Researcher: How does this 80-residue minibinder sit on its target, a bacterial polymerase beta nucleotidyltransferase domain-containing protein?

Target: MNKIYAEHEISGIVGPILKAYDVNRAWLFGSYARGDASEESDIDLRIEGGQIKGMFGLGRLYDELTSALKKPVDLVTTEALSHKANVHRVSRFRSNIEEEEKLIYEKQEY

Starting binder: MEKLFEVLDEIIPYPDRVGREGDSKKYTFLFPGDSRIIIKIKKEGNRIKIFLSIFSTDEKIKEIFFEIAQKIKEALKKLQ

The predicted pose of the binder on its target:
Amino acid sequence: MNKIYAEHEISGIVGPILKAYDVNRAWLFGSYARGDASEESDIDLRIEGGQIKGMFGLGRLYDELTSALKKPVDLVTTEALSHKANVHRVSRFRSNIEEEEKLIYEKQEY
Amino acid sequence: MEKLFEVLDEIIPYPDRVGREGDSKKYTFLFPGDSRIIIKIKKEGNRIKIFLSIFSTDEKIKEIFFEIAQKIKEALKKLQ
């Protein structure tokens, strides 16, 4: 789909989905965070936390997000860095993404 | 199918990224030095095709790759 979403439109669409997965926070990054997205741009999202069970669980979340947004999503998670199966991996994506991100979802605290 | 995913989710490393490549879902596992392991999953009717790729010369990462491949193969046999 060739729509350029506003930030609040993305937040409104993804929020209920992220809540259902108990995600703690989510950020836009890339062109949507910079404000220079085109009609062809993927929606770049980073998430933190959630009841997401491994690779295929993340894939299900991806499917729901792409279905709701009707655009390709590039979904990144910081949970990979702390996962026990990933102890051998070090990622630089976190620092770069965090510097160019806009928070669009945060789970309510009590 | 769902039971296959449950088994694989316990033995495969947690990916850093998931996106689309054509009609396939692409999972990316990032390692230092721009090394990476990629798993692509394509649905064709009732069948699932799983493609694994590695971009690394690091022996530790190669070992991880072959372990993942073996575990996927074993999981598929067990569920068939």

Modeller: All structures and binding outcomes here are computed predictions, not measurements. The binder's first strand pairs with a target strand, D16 and V18 making backbone hydrogen bonds to target T77 and L75. Binder F5, D9, P15, Y27, I39 and I41 gather around target M55 and F56, while binder F29, L30 and F31 meet target R89.

Researcher: Does F29->M tighten or loosen the complex?

Modeller: Neither; predicted binding is about the same, so F29 stays. Both side chains rest against target R89 from the second strand, suggesting the ring is dispensable. Binder P13 also picks up target A85.

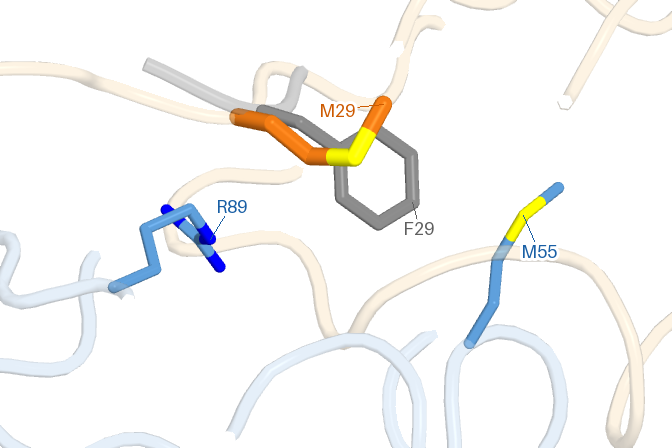
F29->M near target M55 and R89, with the old side chain gray, the new one orange and target residues blue. Only one of the repeated predictions is pictured each time, with dashes for its possible hydrogen bonds; the text counts only contacts that most of the models share.

Researcher: Does T28->I + L30->F gain or lose affinity?

Modeller: It loses predicted affinity and is dropped. On the second strand, T28 grazed target R89, while L30 made a backbone hydrogen bond to R89 and touched target F93. The mutant cannot be placed reliably, and neither mutation can be blamed alone.

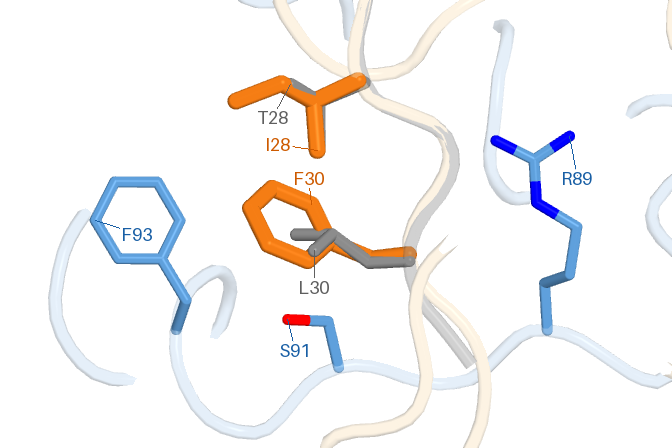
T28->I + L30->F near target R89, S91 and F93.

Researcher: Is D16->E bad news for binding?

Modeller: No, the prediction is roughly neutral, and D16 stays. Glutamate keeps the backbone pairing with target T77 but trades the salt bridge to target R89 for contact with A80, so that bridge seems replaceable.

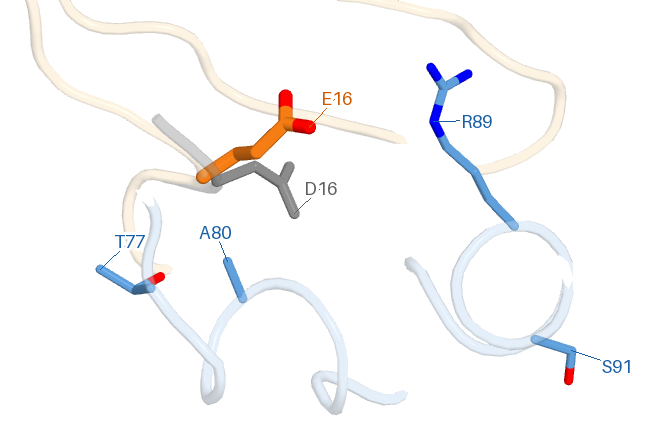
D16->E near target T77, A80, R89 and S91.

Researcher: Is binding impaired by D9->S + D16->M?

Modeller: Yes, predicted binding is impaired, so both aspartates stay. D9, in the first helix, hydrogen-bonded to the backbone of target M55 and F56, while D16 held target T77 and R89. No dependable arrangement emerges for the mutant, and either mutation could be responsible.

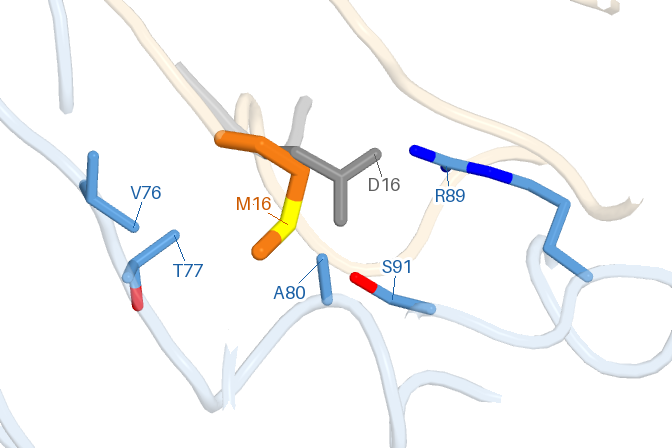
D16->M, overlaid on the earlier design's pose, near target V76, T77, A80 and R89.

Researcher: Does R17->M make the complex tighter or looser?

Modeller: It tightens the modelled complex, giving the best design so far. This first-strand position gives up its salt bridge to target D74 but still lies against V76. Binder D16 gains target A80, Y14 loses E79 and A80, and D34 loses its bridge to R92. An uncharged side chain may simply suit the hydrophobic valine better.

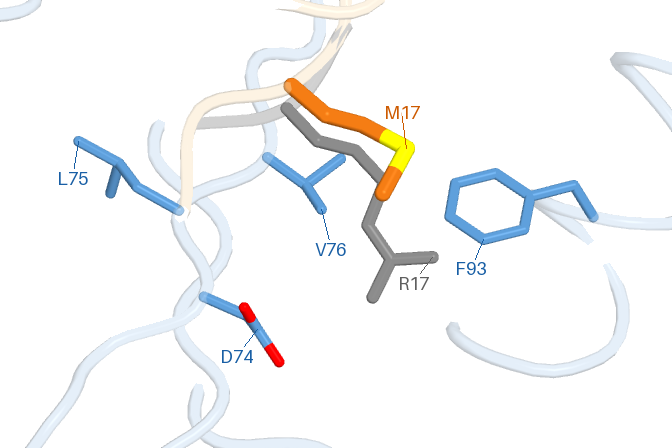
R17->M near target D74, L75, V76 and F93.

Researcher: Against that design, does V18->M + F31->H gain or lose affinity?

Modeller: It loses computed affinity and is set aside. V18 nestled against target L58, Y62 and L75; methionine keeps the strand pairing but loses the packing against L75. H31 makes a backbone hydrogen bond to target N86, which F31 only brushed. Methionine may fit less well, though its effect is not isolated.

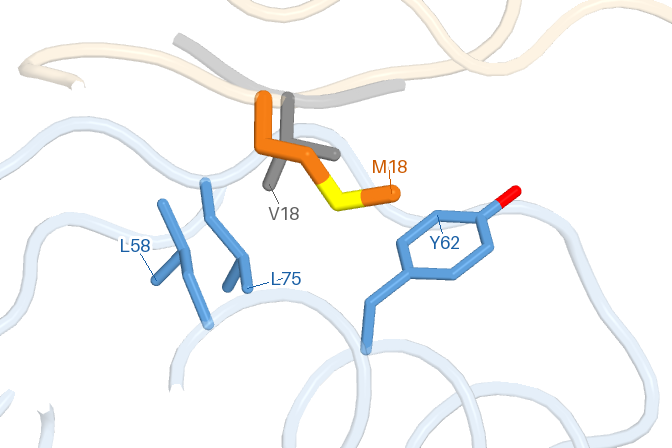
V18->M near target L58, Y62 and L75.

Researcher: Is L8->A bad news?

Modeller: Yes, predicted binding suffers greatly, so L8 stays. This first-helix leucine leaned on target F56, and the mutant has no trustworthy placement. Alanine is probably too small to cover that ring, or to support the binder's own helix packing.

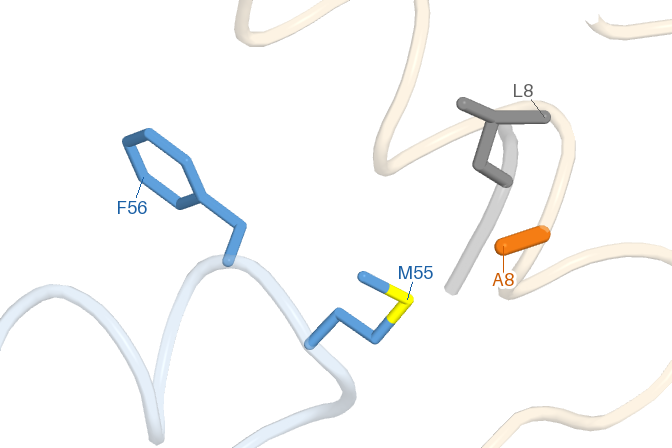
L8->A near target M55 and F56.

Researcher: Does P13->T + D16->L impair binding?

Modeller: Yes, the model has it impaired, and neither is kept. Loop residue P13 had no steady partner, and threonine only skims target H83, A85 and N86. L16 loses the backbone pairing with target T77. That is a plausible cause, but removing proline could also loosen the loop.

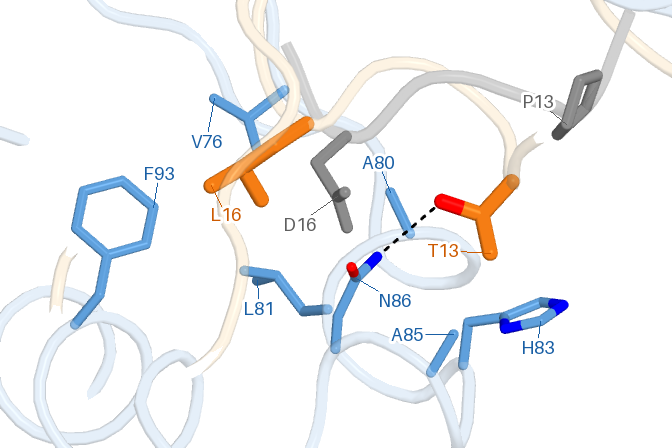
P13->T + D16->L near target V76, A80, H83, A85 and N86.

Researcher: Does D16->N tighten or loosen the complex?

Modeller: It loosens the modelled complex sharply, so D16 remains. Asparagine retains target T77 and A80, so local contacts don't explain the drop. Farther away, binder D9 loses its hold on target F56 and binder I12 leaves M55, although other contacts form there.

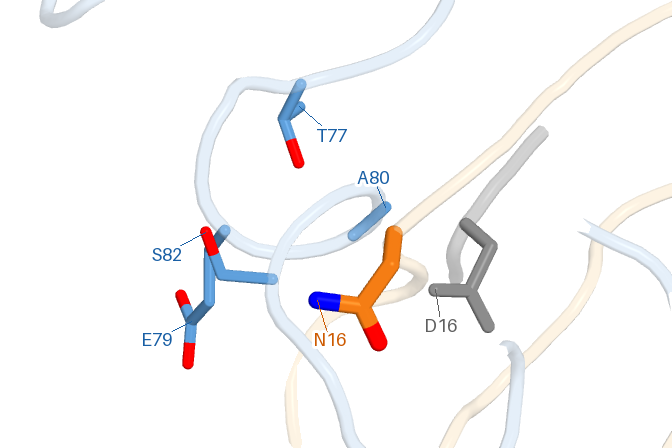
D16->N near target T77, E79, A80 and S82.

Researcher: Does the Y14->V mutant gain or lose affinity?

Modeller: It gains predicted affinity and is carried forward with M17. This loop position keeps target I52 and G54 and exchanges T77 for L58. Binder P15 also reaches L58, and binder I12 forms a backbone hydrogen bond with target M55. The smaller side chain probably lets the loop settle closer.

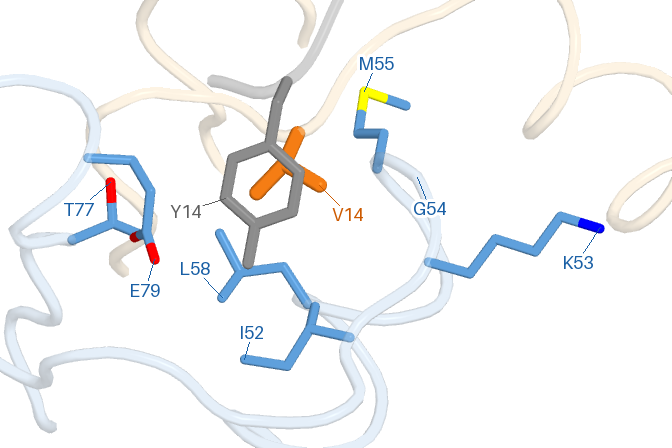
Y14->V near target I52, G54, M55, L58 and T77.

Researcher: Is F5->K + D34->N bad news for binding?

Modeller: No, good news: predicted binding rises, and both join the best design so far. K5 lies against target F56 as phenylalanine did, and binder D9 gains a salt bridge to target R60. Position 34 has no steady contact before or after. Lysine's hydrocarbon stem may suffice for packing, but the credit cannot be divided.

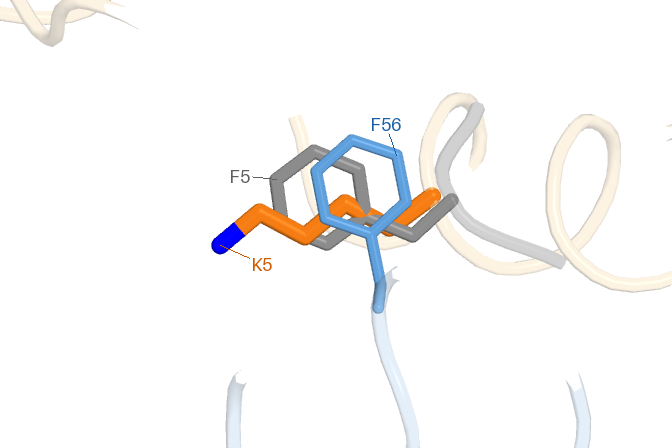
F5->K beside target F56.

Researcher: On this design, is binding impaired by D16->N?

Modeller: No, predicted binding is roughly preserved, though D16 is retained. Both residues pair with target T77 and touch A80. The same mutation was very costly earlier, so the intervening changes may have made the interface more tolerant.

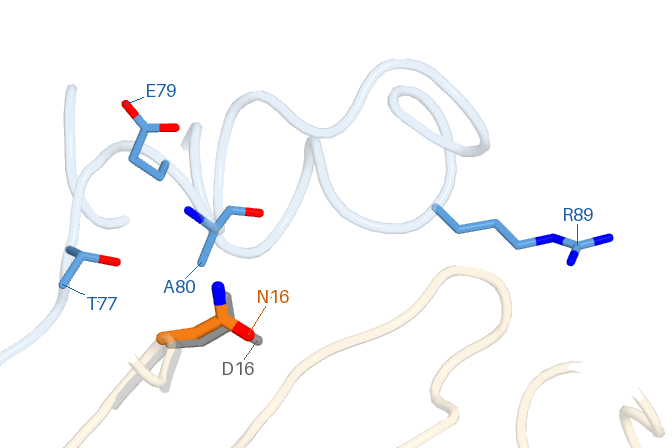
D16->N near target T77, E79, A80 and R89.

Researcher: Does K42->L tighten or loosen things?

Modeller: Neither; modelled binding is essentially unchanged, and K42 stays. Neither residue engages the target steadily from this third-strand position, so leucine presumably has nothing to grip.

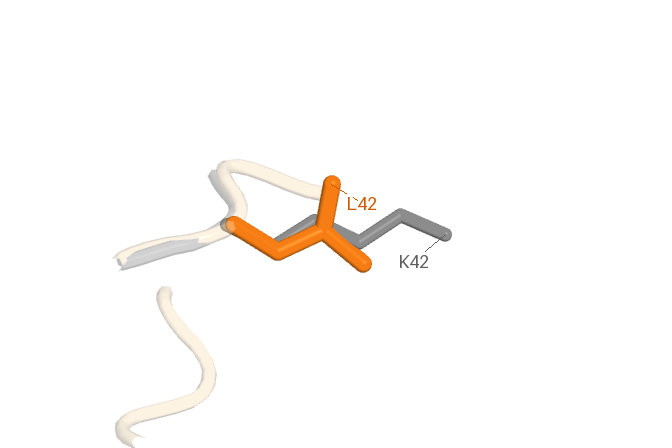
K42->L, with no target residue close enough to draw.

Researcher: Is affinity gained or lost with P32->L + I41->M?

Modeller: It is lost in the prediction, and the pair is dropped. Second-strand position 32 shifts from target R89 to H88, while third-strand position 41 still touches target M55 and F56. Hydrogen bonds from binder D9 to target G57 and binder I12 to target M55 disappear, which may explain the loss without identifying the mutation behind it.

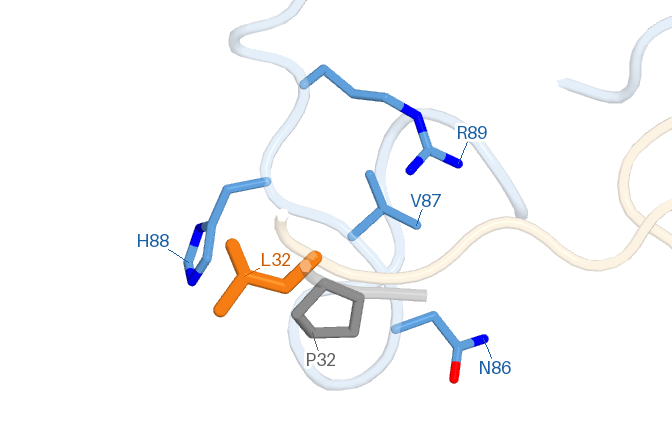
P32->L near target N86, V87, H88 and R89.

Researcher: Is D9->L bad news?

Modeller: Yes, binding is expected to suffer, so D9 stays. Aspartate hydrogen-bonded to the backbone of target M55, F56 and G57 and paired with R60. Leucine packs nearby and makes a backbone bond to target G54, but loses those polar links. The carboxylate probably caps the exposed amides at the start of the target helix, which leucine's side chain cannot do.

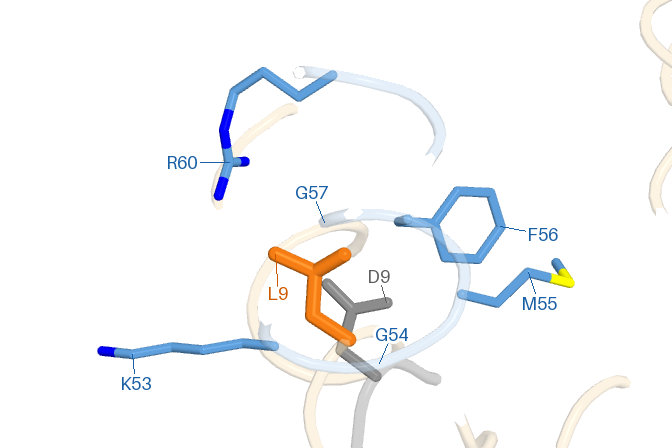
D9->L near target G54, M55, F56, G57 and R60.

Researcher: Is binding impaired by K5->R + I41->T?

Modeller: Not at all; predicted binding is enhanced, and both are kept. R5 still rests on target F56, while T41 keeps F56 and gives up M55. These contacts don't explain the gain or show which mutation supplies it.

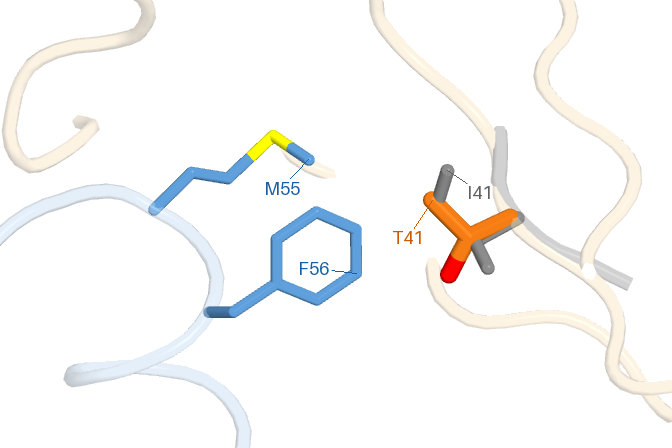
I41->T near target M55 and F56.

Researcher: Which design is best overall?

Modeller: The one carrying F5->R + Y14->V + R17->M + D34->N + I41->T. It is predicted to bind far better than the start, with a confidently modelled interface.

Final binder: MEKLREVLDEIIPVPDMVGREGDSKKYTFLFPGNSRIIIKTKKEGNRIKIFLSIFSTDEKIKEIFFEIAQKIKEALKKLQ

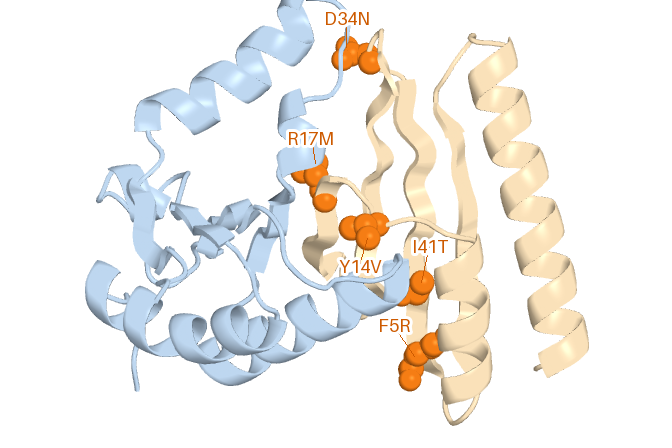
The final complex, with the target pale blue, the binder pale orange and side chains that differ from the start as orange spheres.

Researcher: What does this target want from a binder?

Modeller: The predictions favor enclosing target M55 and F56, with aspartate at binder position 9 to cap their helix and a substantial hydrophobic side chain at 8. Arginine at 5 and threonine at 41 suit this patch as a pair. They also favor compact valine at 14 against target I52 and L58, methionine at 17 over target V76, and backbone pairing from D16 and V18 to the target strand.

Avoid shrinking L8 to alanine or making D9 hydrophobic. Treat position 16 cautiously: glutamate is tolerated, asparagine depends on the surrounding design, and hydrophobic replacements fare worse, though only tried alongside other mutations. Salt bridges to target D74, R89 and R92 appear dispensable.